# Editing a minibinder against a DUF4145 domain-containing protein

The target was a DUF4145 domain-containing protein from Acholeplasma laidlawii.

Target sequence: MSTPTSLELNYLTATLLLNYYNNKVEKKHKKTKDSVSEFRIKHPAYIDVPMSMMHLSIICARELYEAKQRDGLQEADWLRLRELRNSIAHAVKKEDQEIRFIATSEEVFTILNKLNKHLYDKYNLDTNKTWQAHIKNYYKDLDRY

Starting binder sequence: MELKEITVEEAREIVKLVEEYGIPVDKLPPLKDDVEVLGIFIAPLFEGKLAVLIDYKDGDKSYSVLYFVPKEAMKKSPLSPLYGEGYYRVKR

Modelled complex:
């Protein structure tokens, strides 16, 4: 039975982190009833942290690509992740980074979800006891911090 | 969720440790001593690694660089109580 590579595990774990914080942001935003612009101004950590985690997830995906572990996405998808990360990371002002993050995040999540589905199917991760235990332990560790 | 803060000196100590024991993901040269660190993101990854993303300015432009750092190396710093996950904005 094959198991995920170390690079694949890093990527998958980064997306667990992204999910964890996106859920926190969604819960907080719903409670405030603010527009996205108002929410960003009032709660900047709720933008900075998910933006950093999307950045981390894209970089971990790039490590897969560079190690030739390119199954699960078309070449155009890999290139698009690089373009979207570069657009956000190389903005001159922080506010521009945030605007670009908001504008591009749905497209990034669509691509990352495609890769995640591929890896979950490839390794049968939904029923893998070791992986499911890792998820539980990982979220417990995050809650402690 | 609130922004966490660190001093300039704390940020420089984290950068020193990260550059000594970390593996840069982006194959960039070491950060110059005179760059302005804006913030540091720390997150646990698989198998005892930490992801450390350093946001900095060099001149008029902002950059981000990612390192993977063994958790054990981070425990050697006197700043180890700061190593919970999160974004640490550098206090001016």
């Amino acid at each position: 039975m094959s198991t995920p590579t170390s690079l694949e595990l890093n990527y998958l774990t980064a997306t667990l982190l992204l999910n964890y914080y996106n859920n926190k942001v969604e819960k907080k935003h719903k409670k405030t009833k603010d527009s996205v612009s108002e929410f960003r101004i009032k709660h900047p950590a709720y933008i900075d942290v998910p933006m950093s985690m999307m950045h981390l997830s894209i970089i971990c995906a790039r490590e897969l690509y560079e190690a030739k572990q390119r199954d699960g996405l078309q070449e155009a998808d890999w290139l698009r992740l690089r373009e979207l990360r570069n657009s956000i990371a190389h903005a001159v002002k922080k506010e521009d980074q945030e605007i670009r993050f908001i504008a591009t995040s749905e497209e990034v999540f669509t691509i990352l979800n495609k890769l995640n589905k591929h890896l979950y199917d490839k390794y049968n991760l939904d029923t893998n006891k070791t992986w499911q235990a890792h998820i539980k332990n990982y979220y417990k560790d995050l809650d402690r911090y | 969720m609130e922004l966490k803060e660190i001093t300039v000196e704390e940020a420089r100590e984290i950068v020193k440790l990260v550059e000594e024991y970390g593996i840069p993901v982006d194959k960039l040269p070491p950060l110059k001593d005179d760059v302005e660190v804006l913030g540091i993101f720390i997150a646990p990854l698989f198998e005892g690694k930490l992801a450390v993303l350093i946001d900095y300015k060099d001149g008029d432009k902002s950059y981000s660089v990612l390192y993977f750092v063994p958790k054990e190396a981070m425990k050697k710093s006197p700043l180890s109580p700061l190593y919970g996950e999160g974004y640490y904005r550098v206090k001016r």

All structures and outcomes described here were predicted by computer, and none was tested in the laboratory.

## Round 1

The binder edits L45E, L66E and E85D together decreased predicted affinity. Originally, Leu45 had rested against the target's Asn10 and Ala14, Leu66 against its Leu56 and Ile59, and Glu85 had hydrogen-bonded to its Tyr21. The variant could not be placed reliably, so its contacts were unknown. Burying a charge among hydrophobic side chains is costly, which made Glu66 a plausible cause. The starting design remained the parent sequence, the base for further edits.

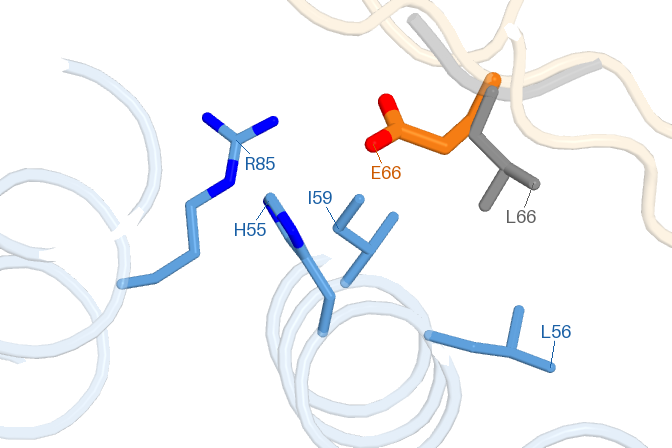
L66E, overlaid on the earlier pose, near target His55, Leu56, Ile59 and Arg85, with the old side chain gray, the new one orange and target residues blue. Throughout, dashed lines are the polar contacts of just the one model drawn; the text goes by what most predictions agree on, which may be fewer bonds.

## Round 2

E2K and S64I left predicted affinity essentially unchanged. Binder position 2 only grazed the target with either side chain. Ser64 had made little contact, whereas Ile64 leaned on target His55 and formed a backbone hydrogen bond with target Arg85. Meanwhile, binder Glu85 lost contact with target Leu142, perhaps offsetting the gains. Neither edit was kept.

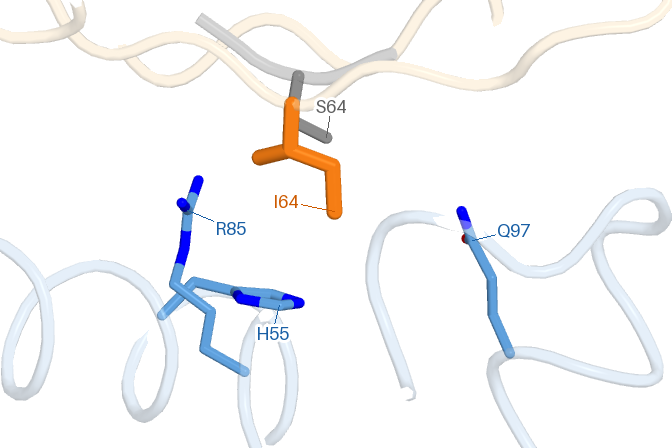
S64I beside target His55, Arg85 and Gln97.

## Round 3

With D26Y and R89N, the design came out behind in the prediction and was dropped. Binder Asp26 had formed salt bridges with target Arg62 and Arg85, and binder Arg89 with target Asp48. No dependable pose emerged, but neutral replacements cannot form salt bridges, so lost charge pairing was a likely explanation.

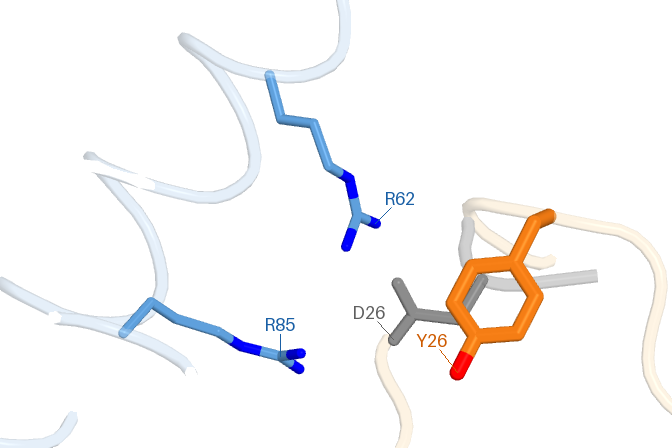
D26Y, overlaid on the earlier pose, with target Arg62 and Arg85.

## Round 4

E19R, V25P and F41H came out about level with the parent sequence in the prediction and were not retained. Binder His41 preserved the phenylalanine's contacts with target Ser52 and Met53 and added a hydrogen bond to that serine, suggesting that one flat ring could substitute for another. Pro25 still touched target Ile59 but no longer its Glu63, and position 19 had no lasting contact. Binder Asp26 lost its salt bridge to target Arg62.

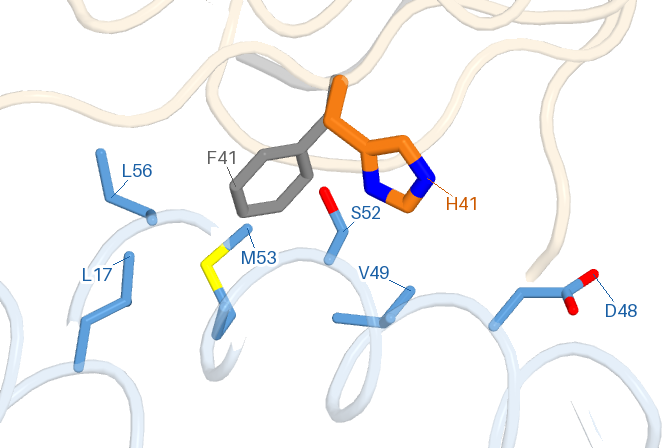
F41H among target Leu17, Val49, Ser52 and Met53.

## Round 5

The pair K4L and A51T was expected to reduce affinity and was discarded. Binder Lys4 had merely brushed target Tyr145, while Ala51 had sat against target Leu56. Threonine's larger, polar branch may have fitted poorly there, although the variant gave no trustworthy pose to support this.

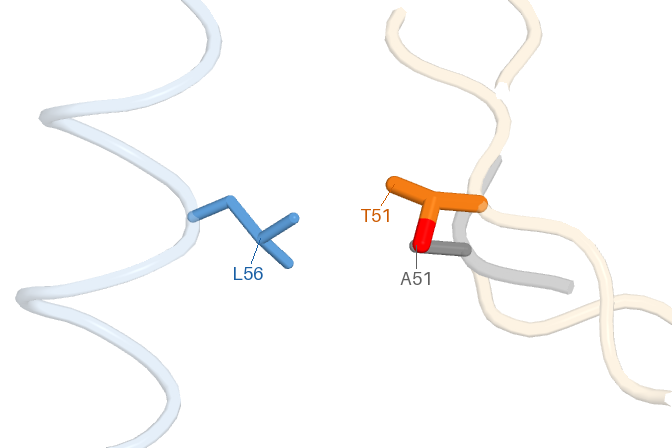
A51T next to target Leu56.

## Round 6

Predicted affinity fell with K4Q, P44R and F46K, so the parent sequence stood. Binder Lys4 had been peripheral, but Pro44 had lain against target Tyr138, and Phe46 against target Leu9 and His134. The new complex was too uncertain to interpret. Flexible, charged chains were probably poor substitutes for two rings that offered nonpolar surface.

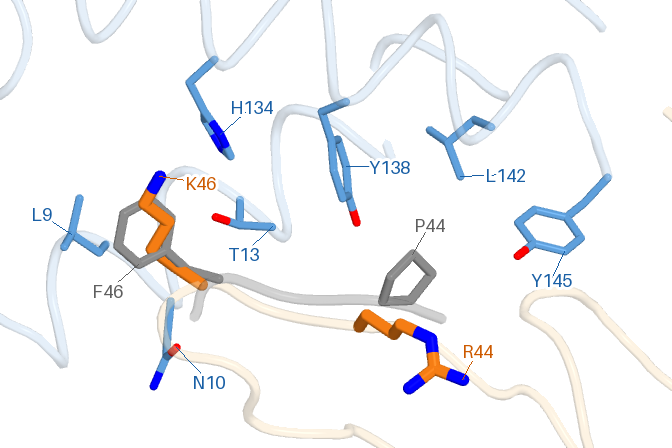
F46K and P44R with target Leu9, Asn10, His134 and Tyr138.

## Round 7

A variant carrying V25D, L45Y and E85Y was expected to be a weaker binder and was set aside. Its placement was unresolved, leaving several possible causes. Asp25 put a negative charge where valine had touched target Ile59 and the acidic Glu63. Tyr45 added bulk near target Asn10 and Ala14, and Tyr85 replaced the glutamate bonded to target Tyr21.

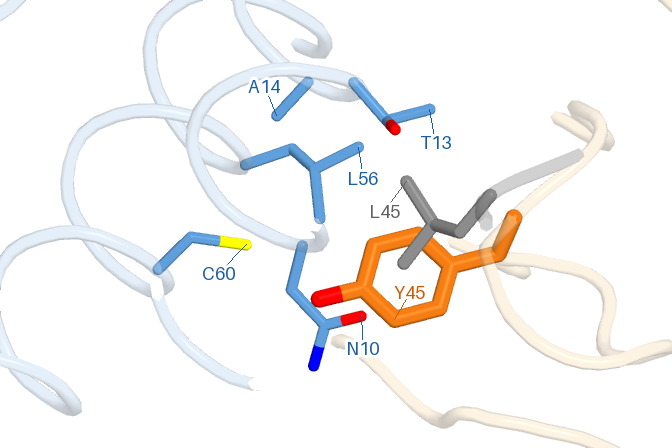
L45Y near target Asn10, Thr13, Ala14 and Leu56.

## Round 8

K27D, D33E and E47D increased predicted affinity, and all three entered the parent sequence. Binder Glu47 had only skimmed target Ser6, but Asp47 hydrogen-bonded to target Asn10 through both backbone and side chain. Aspartate carries the same charge on a shorter arm, which apparently suited the distance to this amide. Positions 27 and 33 made no sustained contact, making E47D the likeliest contributor, though it was not tested alone.

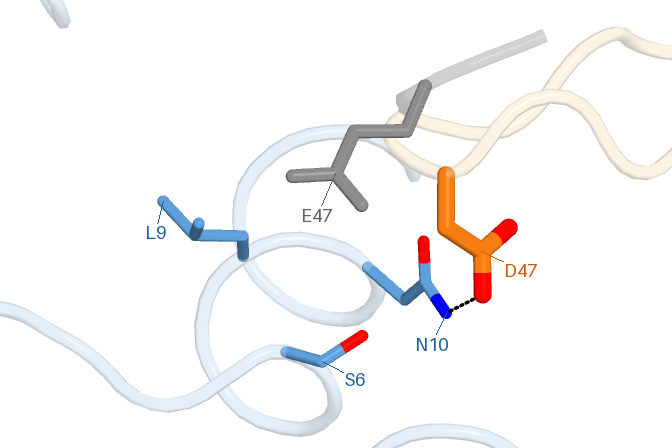
E47D with target Ser6, Leu9 and Asn10.

## Round 9

After V25A, K49R and K61E, the modelled interface improved greatly, and this variant became the parent sequence. Binder Lys49 had lacked a stable partner, whereas Arg49 formed a salt bridge with target Glu63. Lys61 had hardly reached target Ala91 and Val92, whereas Glu61 lay against target His90 and hydrogen-bonded to it. Ala25 retained only a faint contact with target Ile59. The new polar pairings plausibly outweighed that loss.

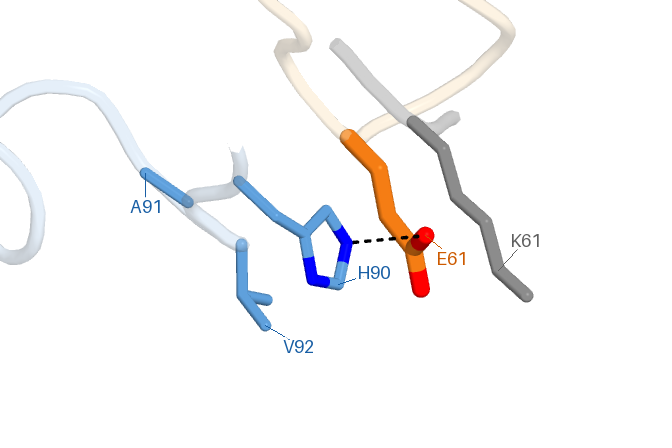
K61E beside target His90, Ala91 and Val92.

## Round 10

L45Q, R49E and E61L sharply decreased predicted affinity and were rejected. Reversing the charge at binder position 49 removed the salt bridge with target Glu63. Leu61, whose side chain cannot hydrogen-bond, left target His90 for its neighbour Val92. Gln45 still touched target Leu56 and bonded to the backbone of target Asn10. Losing both pairings from the previous round probably mattered most.

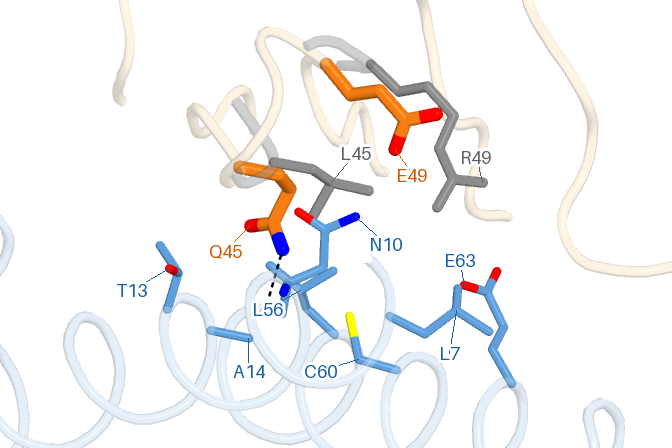
L45Q and R49E with target Asn10, Leu56 and Glu63.

## Round 11

The design with L3I, D26S and D47R came out far behind in the prediction and went no further. In the parent sequence, Leu3 had touched target Ala45, Asp26 had paired with target Arg85, and Asp47 had bonded to target Asn10. Replacing both aspartates may have removed two polar anchors, but no reliable structure was available to show it.

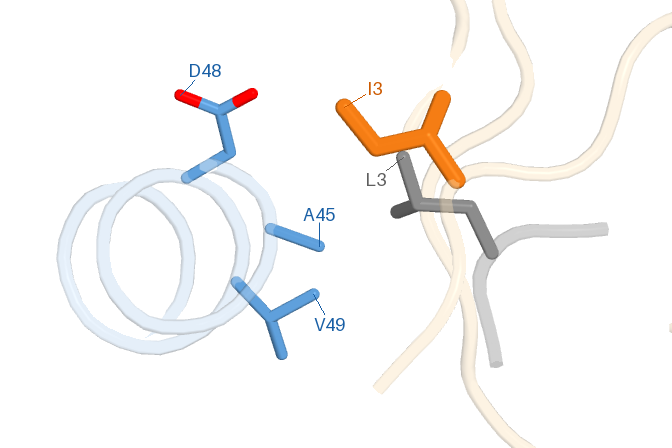
L3I near target Ala45, Asp48 and Val49.

## Round 12

E2R and S62V were expected to enhance affinity, and both were carried forward. Binder Val62 kept the serine's backbone-to-backbone hydrogen bond with target Ala91 and added packing against target Ala91, Lys93, Lys94 and Gln97. Valine favors strands and supplies nonpolar surface that serine lacks. Arg2 settled against target Tyr145, where glutamate had made no steady contact. Elsewhere, binder Met1 gained a backbone bond to target Leu142, and binder Tyr63 a hydrogen bond to target His90. Either edit, or both, could have been responsible.

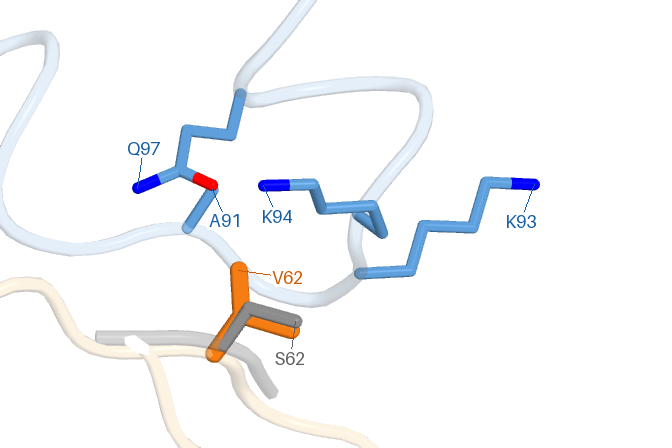
S62V among target Ala91, Lys93, Lys94 and Gln97.

## Round 13

With Y63K, E85P and Y87F, the modelled interface deteriorated badly, and the parent sequence was unchanged. Binder Lys63 lost the tyrosine's hydrogen bond to target His90, and binder Glu61 let go of that histidine too. Pro85 touched target Tyr145 but gave up the glutamate's bond to target Tyr138 and its contact with target Leu142. Phe87 preserved packing against target Asp48 and Val49, so the visible losses lay mainly at the other two sites.

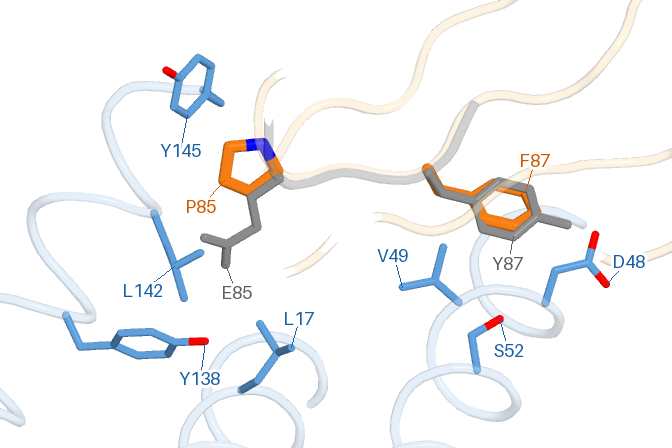
Y87F and E85P with target Asp48, Val49, Tyr138, Leu142 and Tyr145.

## Round 14

E61K, V62S and Y63R lowered predicted affinity and were not adopted. Binder Lys61 and Arg63 both touched target Ala91, but neither reproduced the earlier hydrogen bonds to target His90. Ser62 kept its backbone bond while shedding the valine's packing. Backbone pairing alone seemed unable to compensate for this strand's lost side-chain contacts.

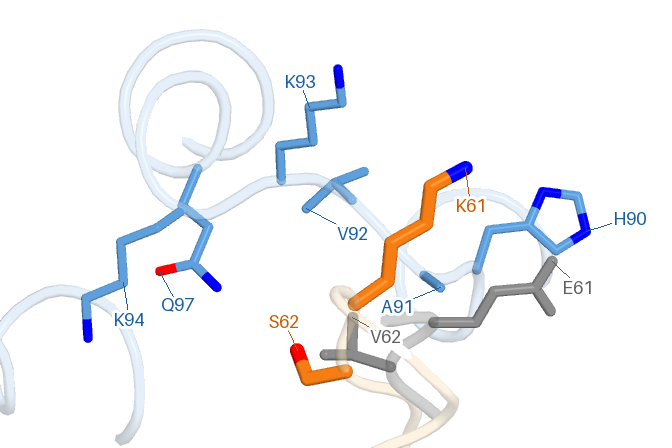
V62S and E61K beside target His90, Ala91, Val92 and Lys94.

## Round 15

The variant with F41V and Y87H was expected to be a much weaker binder and was abandoned. Binder Phe41 had spanned target Leu17, Ser52 and Met53, while the smaller valine reached only the methionine. His87 no longer held target Asp48 and Val49 as tyrosine had. This helical surface appeared to need broad side chains to cover it, though the two edits could not be separated.

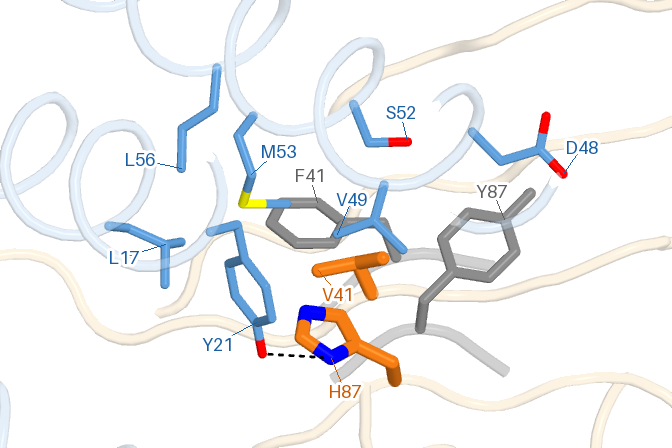
F41V and Y87H with target Leu17, Asp48, Val49, Ser52 and Met53.

## Round 16

Predicted affinity dropped steeply with M1H, E61R and S64N, and none was kept. Binder His1 moved to target Lys24 and Tyr145, abandoning the methionine's contacts with target Val49, Met53 and Leu142. Arg61 bonded to the target backbone at His90 and Val92. Asn64 exchanged the serine's bonds to target Ala89 and Gln97 for bonds to target Arg85. The new hydrogen bonds apparently did not repay the lost hydrophobic packing and altered backbone pairing.

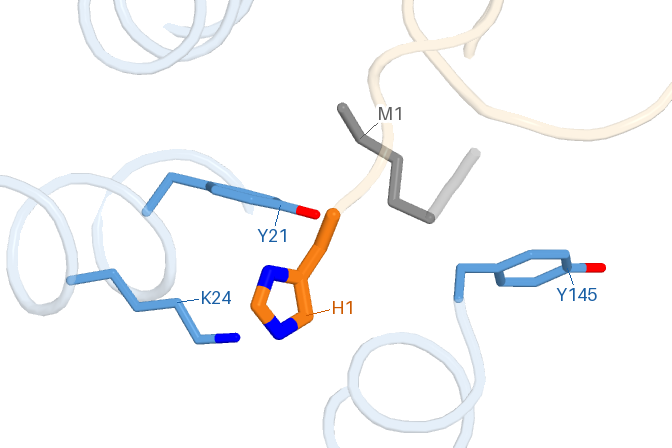
M1H, with the old binder overlaid on the new pose, near target Tyr21, Lys24 and Tyr145.

## Round 17

V62L, P81S and Y87F put the design far behind in the prediction, leaving the parent sequence in place. Binder Leu62 lost both the valine's packing and its backbone bond to target Ala91, and neighbouring Tyr63 and Ser64 lost their bonds to target His90 and Gln97. Leucine is longer and branches farther from the backbone, which may have dislodged the strand. Phe87 retained target Val49 but not its Asp48, while position 81 stayed uninvolved.

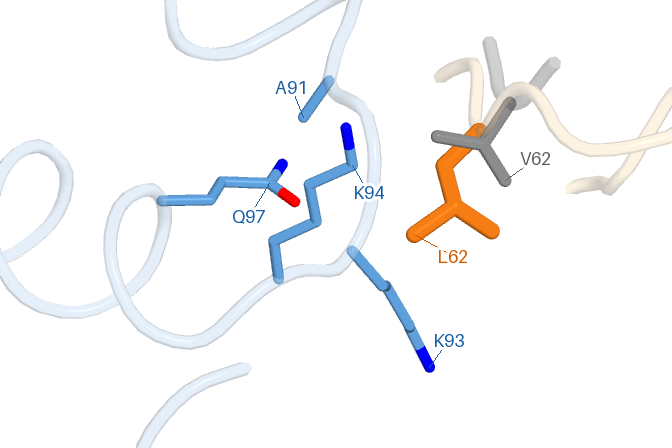
V62L with target Ala91, Lys93, Lys94 and Gln97.

## Round 18

M1R, Y63F and F68L were expected to reduce affinity substantially and were discarded. Binder Arg1 left target Val49 and Met53 for the target's Arg144 backbone and Tyr145. Phe63 still lay against target His90 but lacked the hydroxyl needed to bond to it. Leu68 scarcely reached target Glu63, whereas phenylalanine had covered both that residue and target Ile59. Each edit removed an interaction, so all could have contributed.

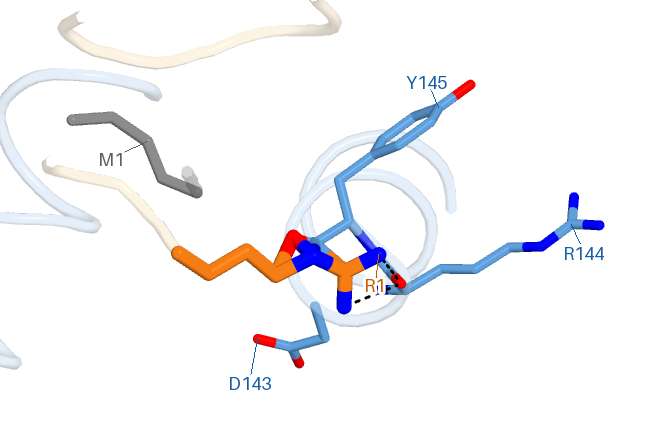
M1R, with the old binder overlaid on the new pose, near target Asp143, Arg144 and Tyr145.

## Round 19

D47T and E85D caused a large decrease in predicted affinity and were not retained. Binder Thr47 kept the aspartate's hydrogen bonding to target Asn10. Asp85, however, lost the glutamate's hold on target Tyr138 and Leu142, and binder Met1 parted from target Met53 and Leu142. This pointed tentatively to position 85, where aspartate may have been too short.

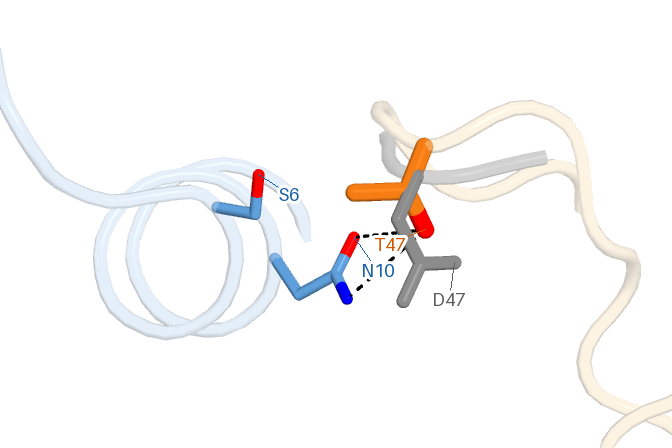
D47T beside target Ser6 and Asn10.

## What the predictions favor

The best design was the parent sequence from round 12, which came out far ahead of the start in the prediction. It carried E2R, V25A, K27D, D33E, E47D, K49R, K61E and S62V.

Final binder sequence: MRLKEITVEEAREIVKLVEEYGIPADDLPPLKEDVEVLGIFIAPLFDGRLAVLIDYKDGDEVYSVLYFVPKEAMKKSPLSPLYGEGYYRVKR

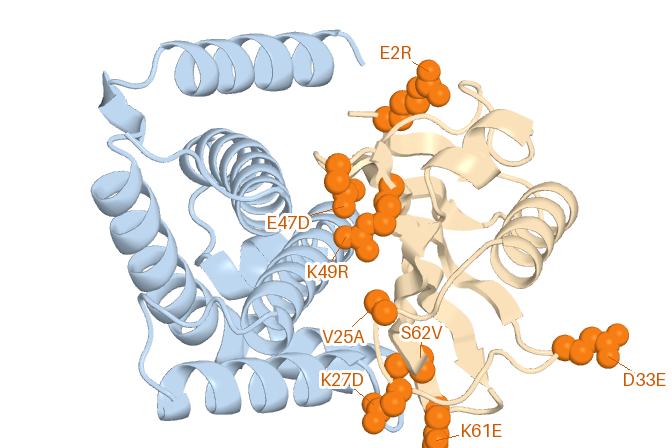
The final complex, with the target pale blue, the binder pale orange and side chains that differ from the start as orange spheres.

Because edits came in groups, preferences at single positions remained inferences. Along the target's His90 loop, the predictions favored a binder strand paired through its backbone at positions 62 and 64, with a compact valine at 62 and with Glu61 and Tyr63 hydrogen-bonding to the histidine.

Over the target's helices, they favored hydrophobic or aromatic binder residues: Met1, Phe41 and Tyr87 around target Val49 and Met53, and Ala51, Leu66 and Phe68 around target Leu56 and Ile59. Matched polar groups completed the interface, with binder Asp26 facing target Arg85, Asp47 facing target Asn10, Arg49 facing target Glu63 and Glu85 reaching target Tyr138.

The predictions disfavored designs that put charges in place of nonpolar contacts, reversed the charge at binder position 49, exchanged the rings at 41 or 68 for smaller aliphatic chains, enlarged Val62 to leucine, or replaced the binder's Met1, Tyr63, Glu85 or Tyr87.